# Design review: a minibinder against an Actinomycetes cupin domain-containing protein

Target sequence: MTEPEEPPMSRTVLMDVPLAVPAGTERVQARRISMRPGVASGAHVHNCPVVGSIVAGSVVYQVAGEPARMLGPGDVFVEPAGVPVARFDAQDDGAVFLAYFLLRDGEEPAITGVDG

Starting binder: MTEEERIEAIFDKLDEKVKALYEEVIRLAEEKGDKKLKRFVRDLYANIKYSRRRARRHIKRGEGDKEDIAKSLLLLYNAAIKILKKKIEELRAN

Folding the sequences together gives this model.
């Protein structure tokens, strides 16, 4: 009856997905983004791939044509460039998330909003 | 007619409209030599087709709420139509 051996560190895969990036992708810009409670992004498209993680609060996340998902702290997401996002909606506790934009030289993150 | 067949018919009609707008933006962008706009619009069109293919798969497999998935896809189509119409107006004005 010996104590179980604890490793000095542990690693858990949260996501492992294929990611097509535009040719010439050579930069990463990280942003912390805060959304007040109930703020809805509206449908939008990013000019670059975005990888992110929820730090606090929760969002309803929905890629157009896919089932909606509820994301909370520790959850990760990825949006390939040009993938339409129908919803990224902060819930009653708001949301804080980190977003990592994968960019070409001289490129800045841009969102094309698509609400009519 | 089933709900799935009704959804398909709606998006078949929207696909016809998007294709027509897409082709007009491409034609105008070529006349202006605007390579960035051509690439943007091609990518947008490809993403619309991808999203519809994924929506169709989810609906056929019963993965998620069919009405909610269709509504999210409609948001994309409406947005794309608005973008394409705006690009056409801008290209014709200049």
């Amino acid at each position: 009856m010996t104590e179980p051996e604890e490793p000095p560190m542990s690693r858990t895969v949260l996501m492992d997905v294929p990611l097509a990036v535009p040719a010439g992708t050579e930069r990463v810009q990280a942003r912390r983004i805060s959304m007040r409670p109930g703020v809805a992004s509206g449908a939008h498209v990013h000019n670059c791939p975005v990888v992110g993680s929820i730090v606090a609060g929760s969002v309803v996340y929905q890629v157009a044509g896919e089932p909606a998902r509820m994301l909370g702290p520790g959850d990760v997401f990825v949006e390939p460039a040009g993938v339409p996002v129908a919803r990224f909606d902060a819930q009653d506790d708001g949301a804080v998330f980190l977003a990592y934009f994968l960019l070409r030289d001289g490129e800045e993150p841009a969102i094309t909003g698509v609400d009519g | 007619m089933t709900e799935e067949e009704r959804i398909e018919a709606i998006f078949d009609k929207l696909d016809e409209k998007v294709k027509a707008l897409y082709e007009e933006v491409i034609r105008l962008a070529e006349e202006k030599g605007d390579k960035k706009l051509k690439r943007f619009v091609r990518d947008l069109y490809a993403n619309i087709k991808y999203s519809r293919r994924r929506a169709r798969r989810h609906i056929k497999r019963g993965e998620g709420d069919k009405e909610d998935i269709a509504k999210s896809l409609l948001l994309l189509y409406n947005a794309a139509i608005k973008i394409l119409k705006k690009k056409i107006e801008e290209l014709r004005a200049n």

All structures here were modeled, so every effect on binding is a prediction rather than a measurement.

## Helix 3 and the loop before it

Round 1 made the binder mutation Leu73→Gly in helix 3, and the variant was predicted to bind worse than the starting design. Leu73 had rested against the target's Gly65, whereas the variant could not be placed reliably on the target. Glycine may have cost both that contact and some helix stability.

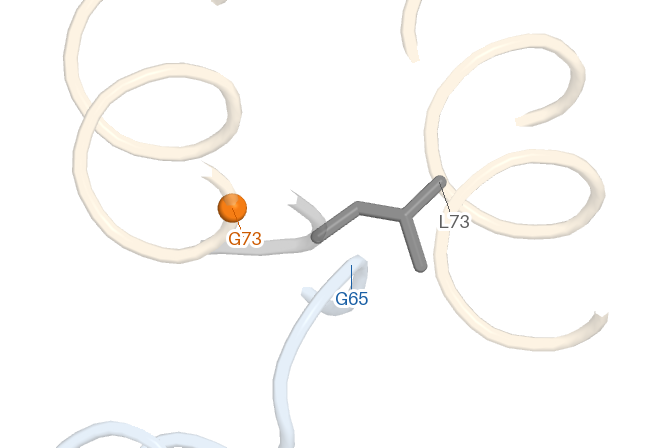
Leu73→Gly beside target Gly65, with the old side chain in gray, the new residue in orange and the target in blue. Only one of the repeated predictions is pictured each time, with dashes for its possible hydrogen bonds; the discussion ignores those that don't recur across predictions.

Round 2 combined Asp68→Glu and Leu73→Ser, with little change in predicted binding. Binder position 68 traded a hydrogen bond to target Gln62 for a salt bridge with target Arg87, while Ser73 only grazed target Ala64 and Gly65. The binder also gained hydrogen bonds from Ser51 to the target's Ala64 backbone and from His58 to target Glu66. Gains and losses may have offset each other, and neither mutation was kept.

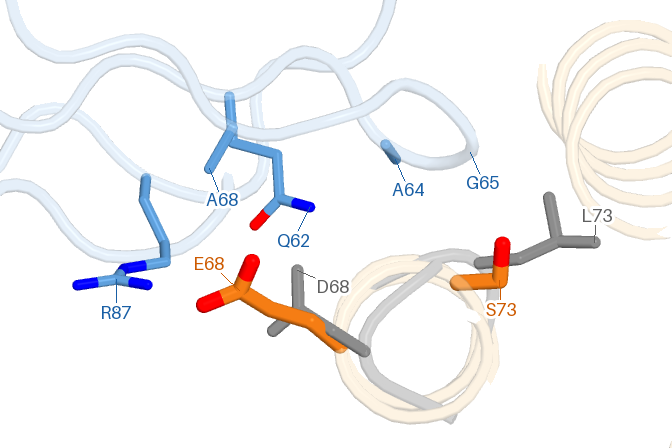
Asp68→Glu and Leu73→Ser with target Gln62, Ala64, Gly65, Ala68 and Arg87.

In round 3, Asp68→Tyr alone gave a design predicted to bind worse. The aspartate had hydrogen-bonded to target Gln62, and no dependable binding arrangement emerged with tyrosine. A bulky aromatic ring probably suited this polar patch less well than a carboxylate.

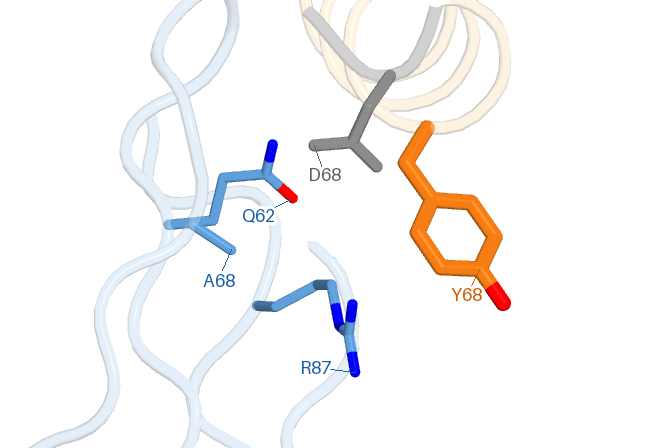
Asp68→Tyr near target Gln62, Ala68 and Arg87.

Round 4 paired Glu63→Phe in the binder's loop with Leu76→Asp in helix 3. The pair was predicted to bind worse, so the starting design remained the current lead. Glu63 had only brushed target Pro67, while Leu76 had lain against target Ala64 and Pro84. The variant's placement was too uncertain to assign contacts. A charge facing those nonpolar residues was a plausible cause, but the two mutations were not tested separately.

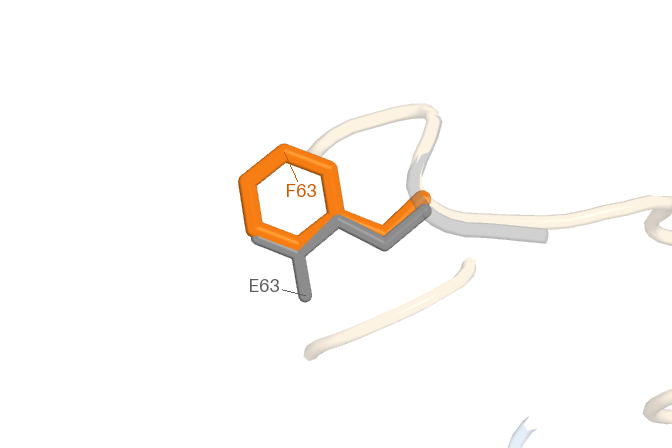
Glu63→Phe, with the variant overlaid on the earlier design's pose and no target residue near enough to draw.

Round 5 introduced Ala79→Leu and Lys86→Arg farther along helix 3, and this design was predicted to bind better. Ala79 had reached only target Val114, but leucine also met target Ala43, His44 and Gly113. Lys86 had lacked a steady partner, and arginine made glancing contact with target Thr112, Val114 and Gly116. The hydrogen bonds from binder Ser51 and His58 seen in round 2 also appeared. Leucine filling the space between two target loops seemed the likeliest explanation, although its share was not isolated. Both mutations entered the current lead.

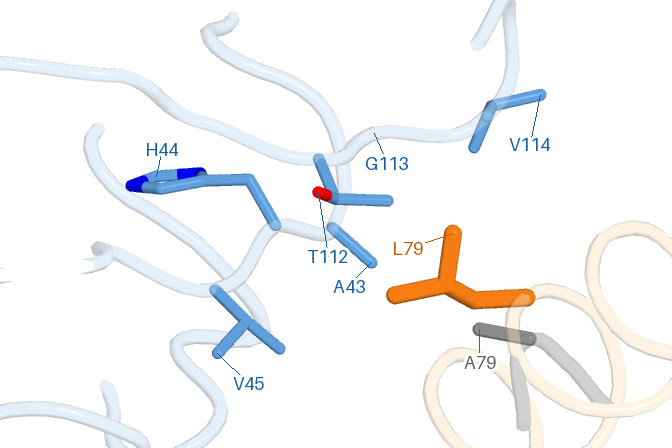
Ala79→Leu among target Ala43, His44, Val45, Thr112, Gly113 and Val114.

## Around the target's Gly65 loop and C-terminal tail

With His58→Ala in helix 2, the round 6 design was predicted to bind far worse than the current lead. Histidine had lain against target Glu66 and Pro67 and hydrogen-bonded to Glu66, while alanine only skimmed target Gly65. The methyl group was probably too small to cover this part of the loop.

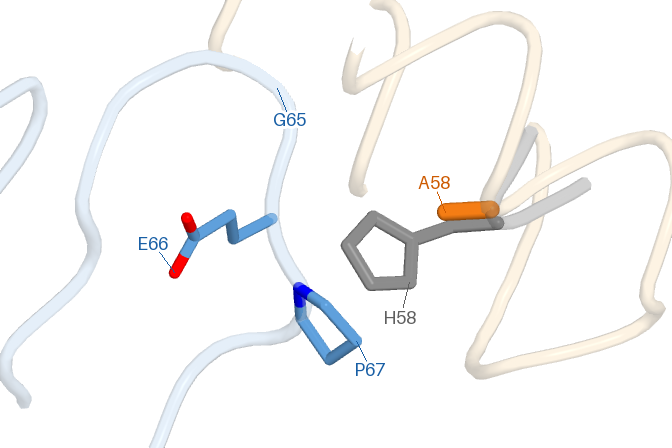
His58→Ala beside target Gly65, Glu66 and Pro67.

Round 7 tried Ala55→Glu, one helical turn away, and the variant was predicted to bind much worse. Ala55 had sat against target Gly65 with a hydrogen bond between their backbones. Glutamate found no stable contact, and the binder shifted, losing the Ser51 and His58 hydrogen bonds and Asn47's contact with target Pro84. Binder Phe40 and Leu44 now met target Val45 and Pro84 respectively, while binder Arg39 came near the like charge of target Arg104. The close approach to Gly65 apparently left no room for a long, charged side chain.

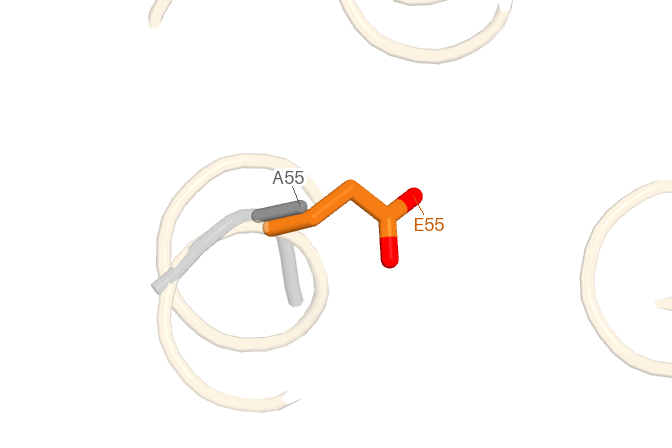
Ala55→Glu, with the old binder overlaid on the new pose and no target residue near enough to draw.

Round 8 made Glu63→Asn and Arg86→Lys, leaving predicted binding about the same. Binder position 63 stayed in faint contact with target Pro67, and lysine gave up arginine's light contacts with the target's tail. This suggested that Leu79 had supplied most of the gain in round 5. The current lead retained Glu63 and Arg86.

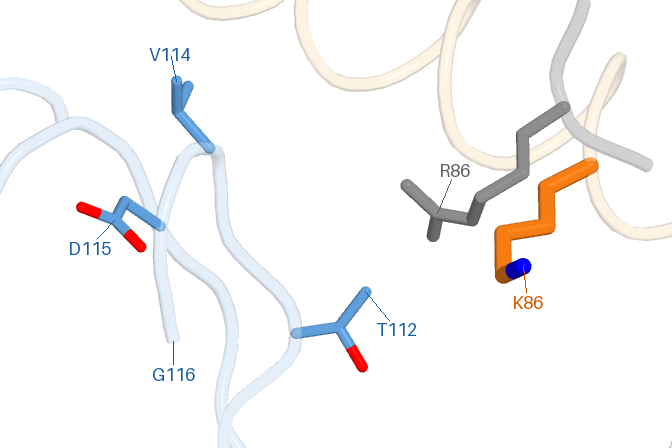
Arg86→Lys near target Thr112, Val114, Asp115 and Gly116.

Arg54→Lys in helix 2, tested in round 9, produced a design that was predicted to bind better and became the current lead. Both side chains lay against target Glu66 and formed a salt bridge with it, as expected of a positive group beside a carboxylate. Elsewhere, the hydrogen bonds from binder Ser51 and His58 dropped out. The contacts did not explain the improvement.

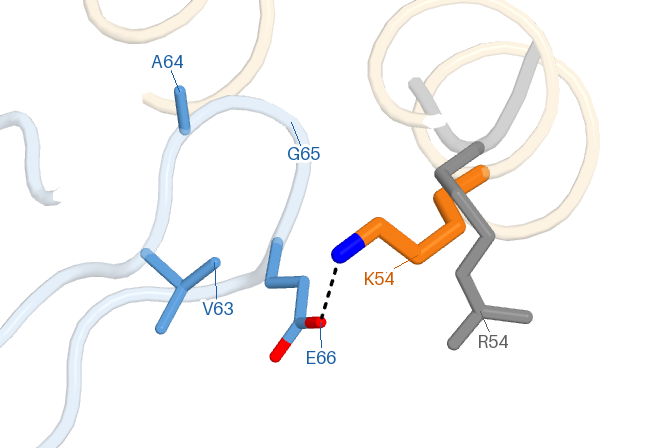
Arg54→Lys with target Val63, Ala64, Gly65 and Glu66.

## The surface from target Pro84 to Pro67

Round 10 made Leu76→Gly in helix 3. The result was predicted to bind better, and the mutation was carried forward. Leucine had pressed against target Ala64 and Pro84, which glycine scarcely reached. Binder Asn47 exchanged its contact with target Pro84 for contacts with Gly82 and Val83, and binder Leu73 settled against target Gly65. Removing bulk may have let the helices seat more closely, without the charge that aspartate had brought in round 4.

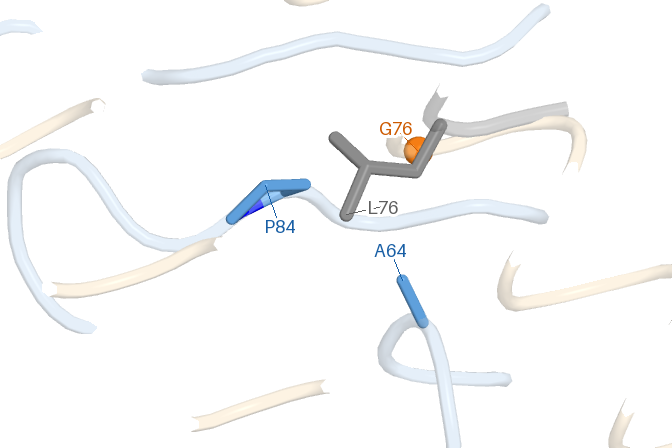
Leu76→Gly opposite target Ala64 and Pro84.

In round 11, a design carrying Glu63→Phe and Asp68→Tyr was predicted to bind worse. Binder position 63 hardly engaged target Pro67 with either side chain. Asp68 by then had both a hydrogen bond to target Gln62 and a salt bridge with target Arg87, and tyrosine kept only a slight touch on Gln62. Losing those polar interactions was the likely cause, consistent with tyrosine alone in round 3.

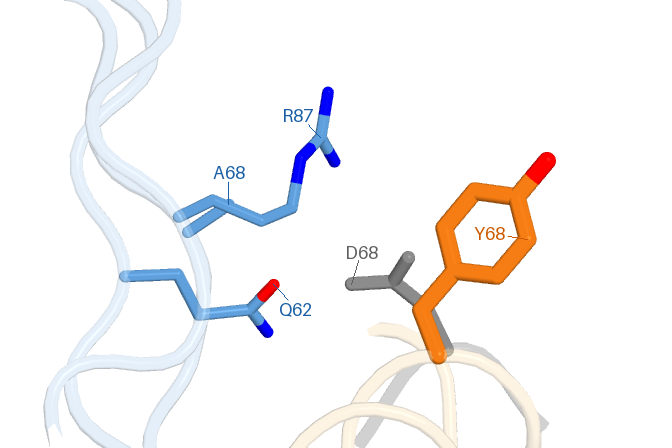
Asp68→Tyr facing target Gln62, Ala68 and Arg87.

Round 12 tested Ser51→Ala in helix 2, and predicted binding was essentially unchanged. In the current lead, serine lay against target Ala64 and was again hydrogen-bonded to its backbone. Alanine only brushed target Ala64 and Gly65, so that bond appeared dispensable. Serine stayed.

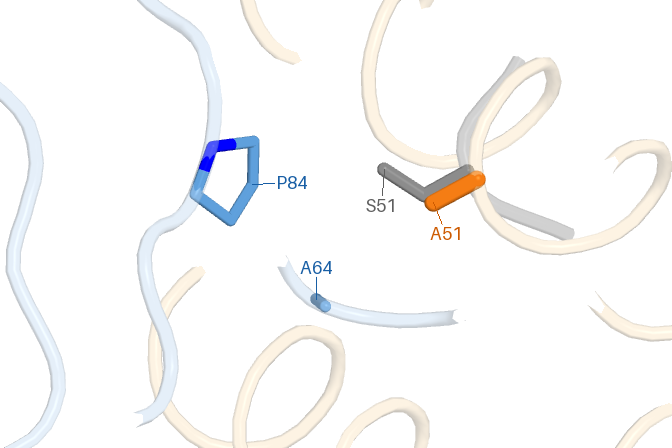
Ser51→Ala near target Ala64 and Pro84.

The loop mutation Gly64→Phe in round 13 made no clear difference to predicted binding and was not adopted. The ring turned a marginal contact with target Pro67 into a fuller one, and binder Ile69 gained contact with target Glu66. The added packing may have been offset by the loss of a flexible loop glycine.

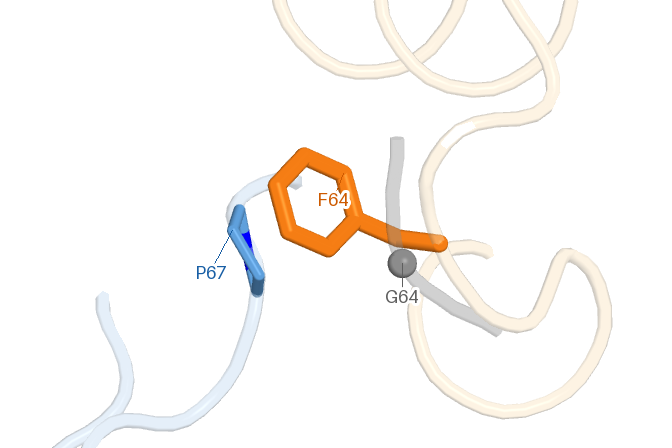
Gly64→Phe beside target Pro67.

Round 14 made Ile48→Leu in helix 2, giving a design predicted to bind about as well as the current lead. Both isomers only just reached target Pro84, so the change in branching probably mattered little. Isoleucine was retained.

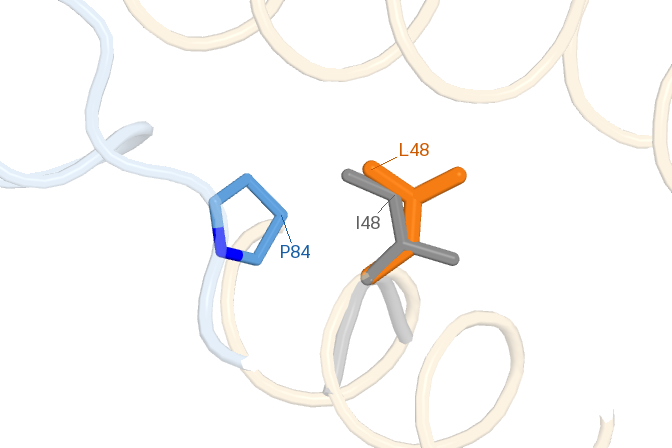
Ile48→Leu near target Pro84.

After His58→Ile in round 15, predicted binding held about level. Isoleucine covered target Glu66 and Pro67 as histidine had, although the backbone hydrogen bond between binder Ala55 and target Gly65 was lost. Set beside the alanine of round 6, this implied that position 58 needed bulk more than histidine's polar groups. The current lead kept histidine.

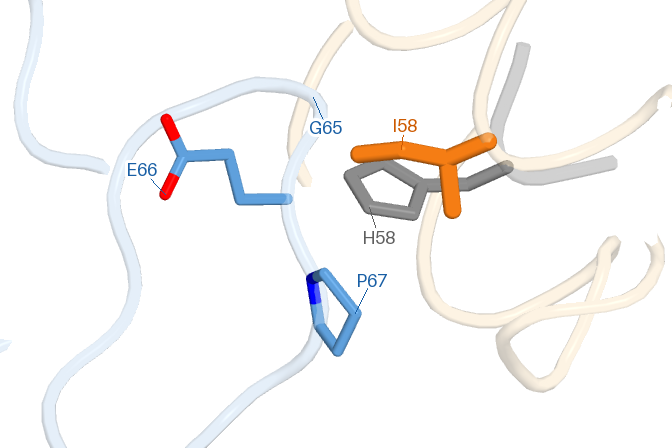
His58→Ile with target Gly65, Glu66 and Pro67.

## The edge near target Val45

Round 16 combined Phe40→Ile in helix 2 with Lys85→Glu in helix 3. This design was predicted to bind better, and both mutations were kept. Phe40 had leaned on target Val45, whereas isoleucine made no lasting target contact, and neither lysine nor glutamate did so at binder position 85. The contacts did not account for the gain, and neither mutation could be credited alone.

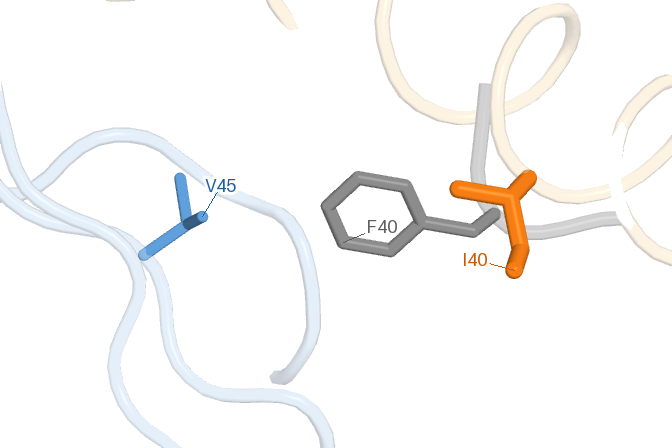
Phe40→Ile near target Val45.

## The whole interface

The round 16 design was the best overall and was predicted to bind far better than the start, with a confidently modeled interface. It carried Phe40→Ile, Arg54→Lys, Leu76→Gly, Ala79→Leu, Lys85→Glu and Lys86→Arg.

Final binder: MTEEERIEAIFDKLDEKVKALYEEVIRLAEEKGDKKLKRIVRDLYANIKYSRRKARRHIKRGEGDKEDIAKSLLLGYNLAIKILERKIEELRAN

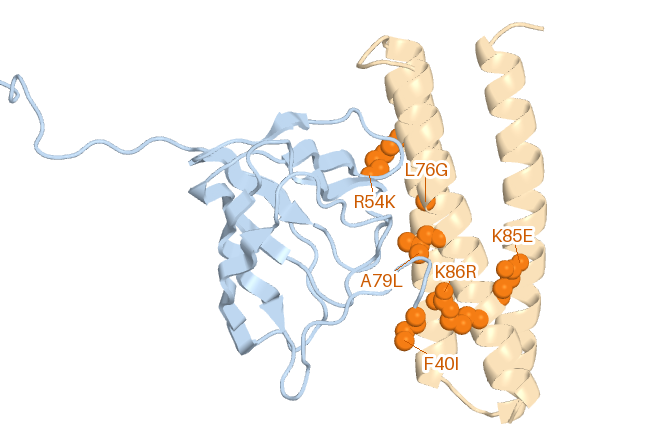
The final complex, with the target in pale blue, the binder in pale orange and side chains that differ from the start as orange spheres.

The predictions favored a close fit around the target's Gly65, Glu66 and Pro67. On the binder, that meant a small alanine at 55, a substantial side chain such as histidine or isoleucine at 58, and lysine over arginine at 54. Binder Ile69, Ser72 and Leu73 completed this patch, and Asn47 hydrogen-bonded to the target's Gly82 backbone, though of these four only position 73 was varied.

Along binder helix 3, the predictions favored a carboxylate at 68 facing target Gln62 and Arg87, glycine at 76 opposite target Ala64 and Pro84, and a hydrophobic leucine at 79 between the target's His44 loop and its tail. The substitutions tried at binder positions 48, 51 and 64 made little difference. The choices to avoid were glutamate at 55, alanine at 58, tyrosine at 68, glycine at 73 and, less certainly, aspartate at 76.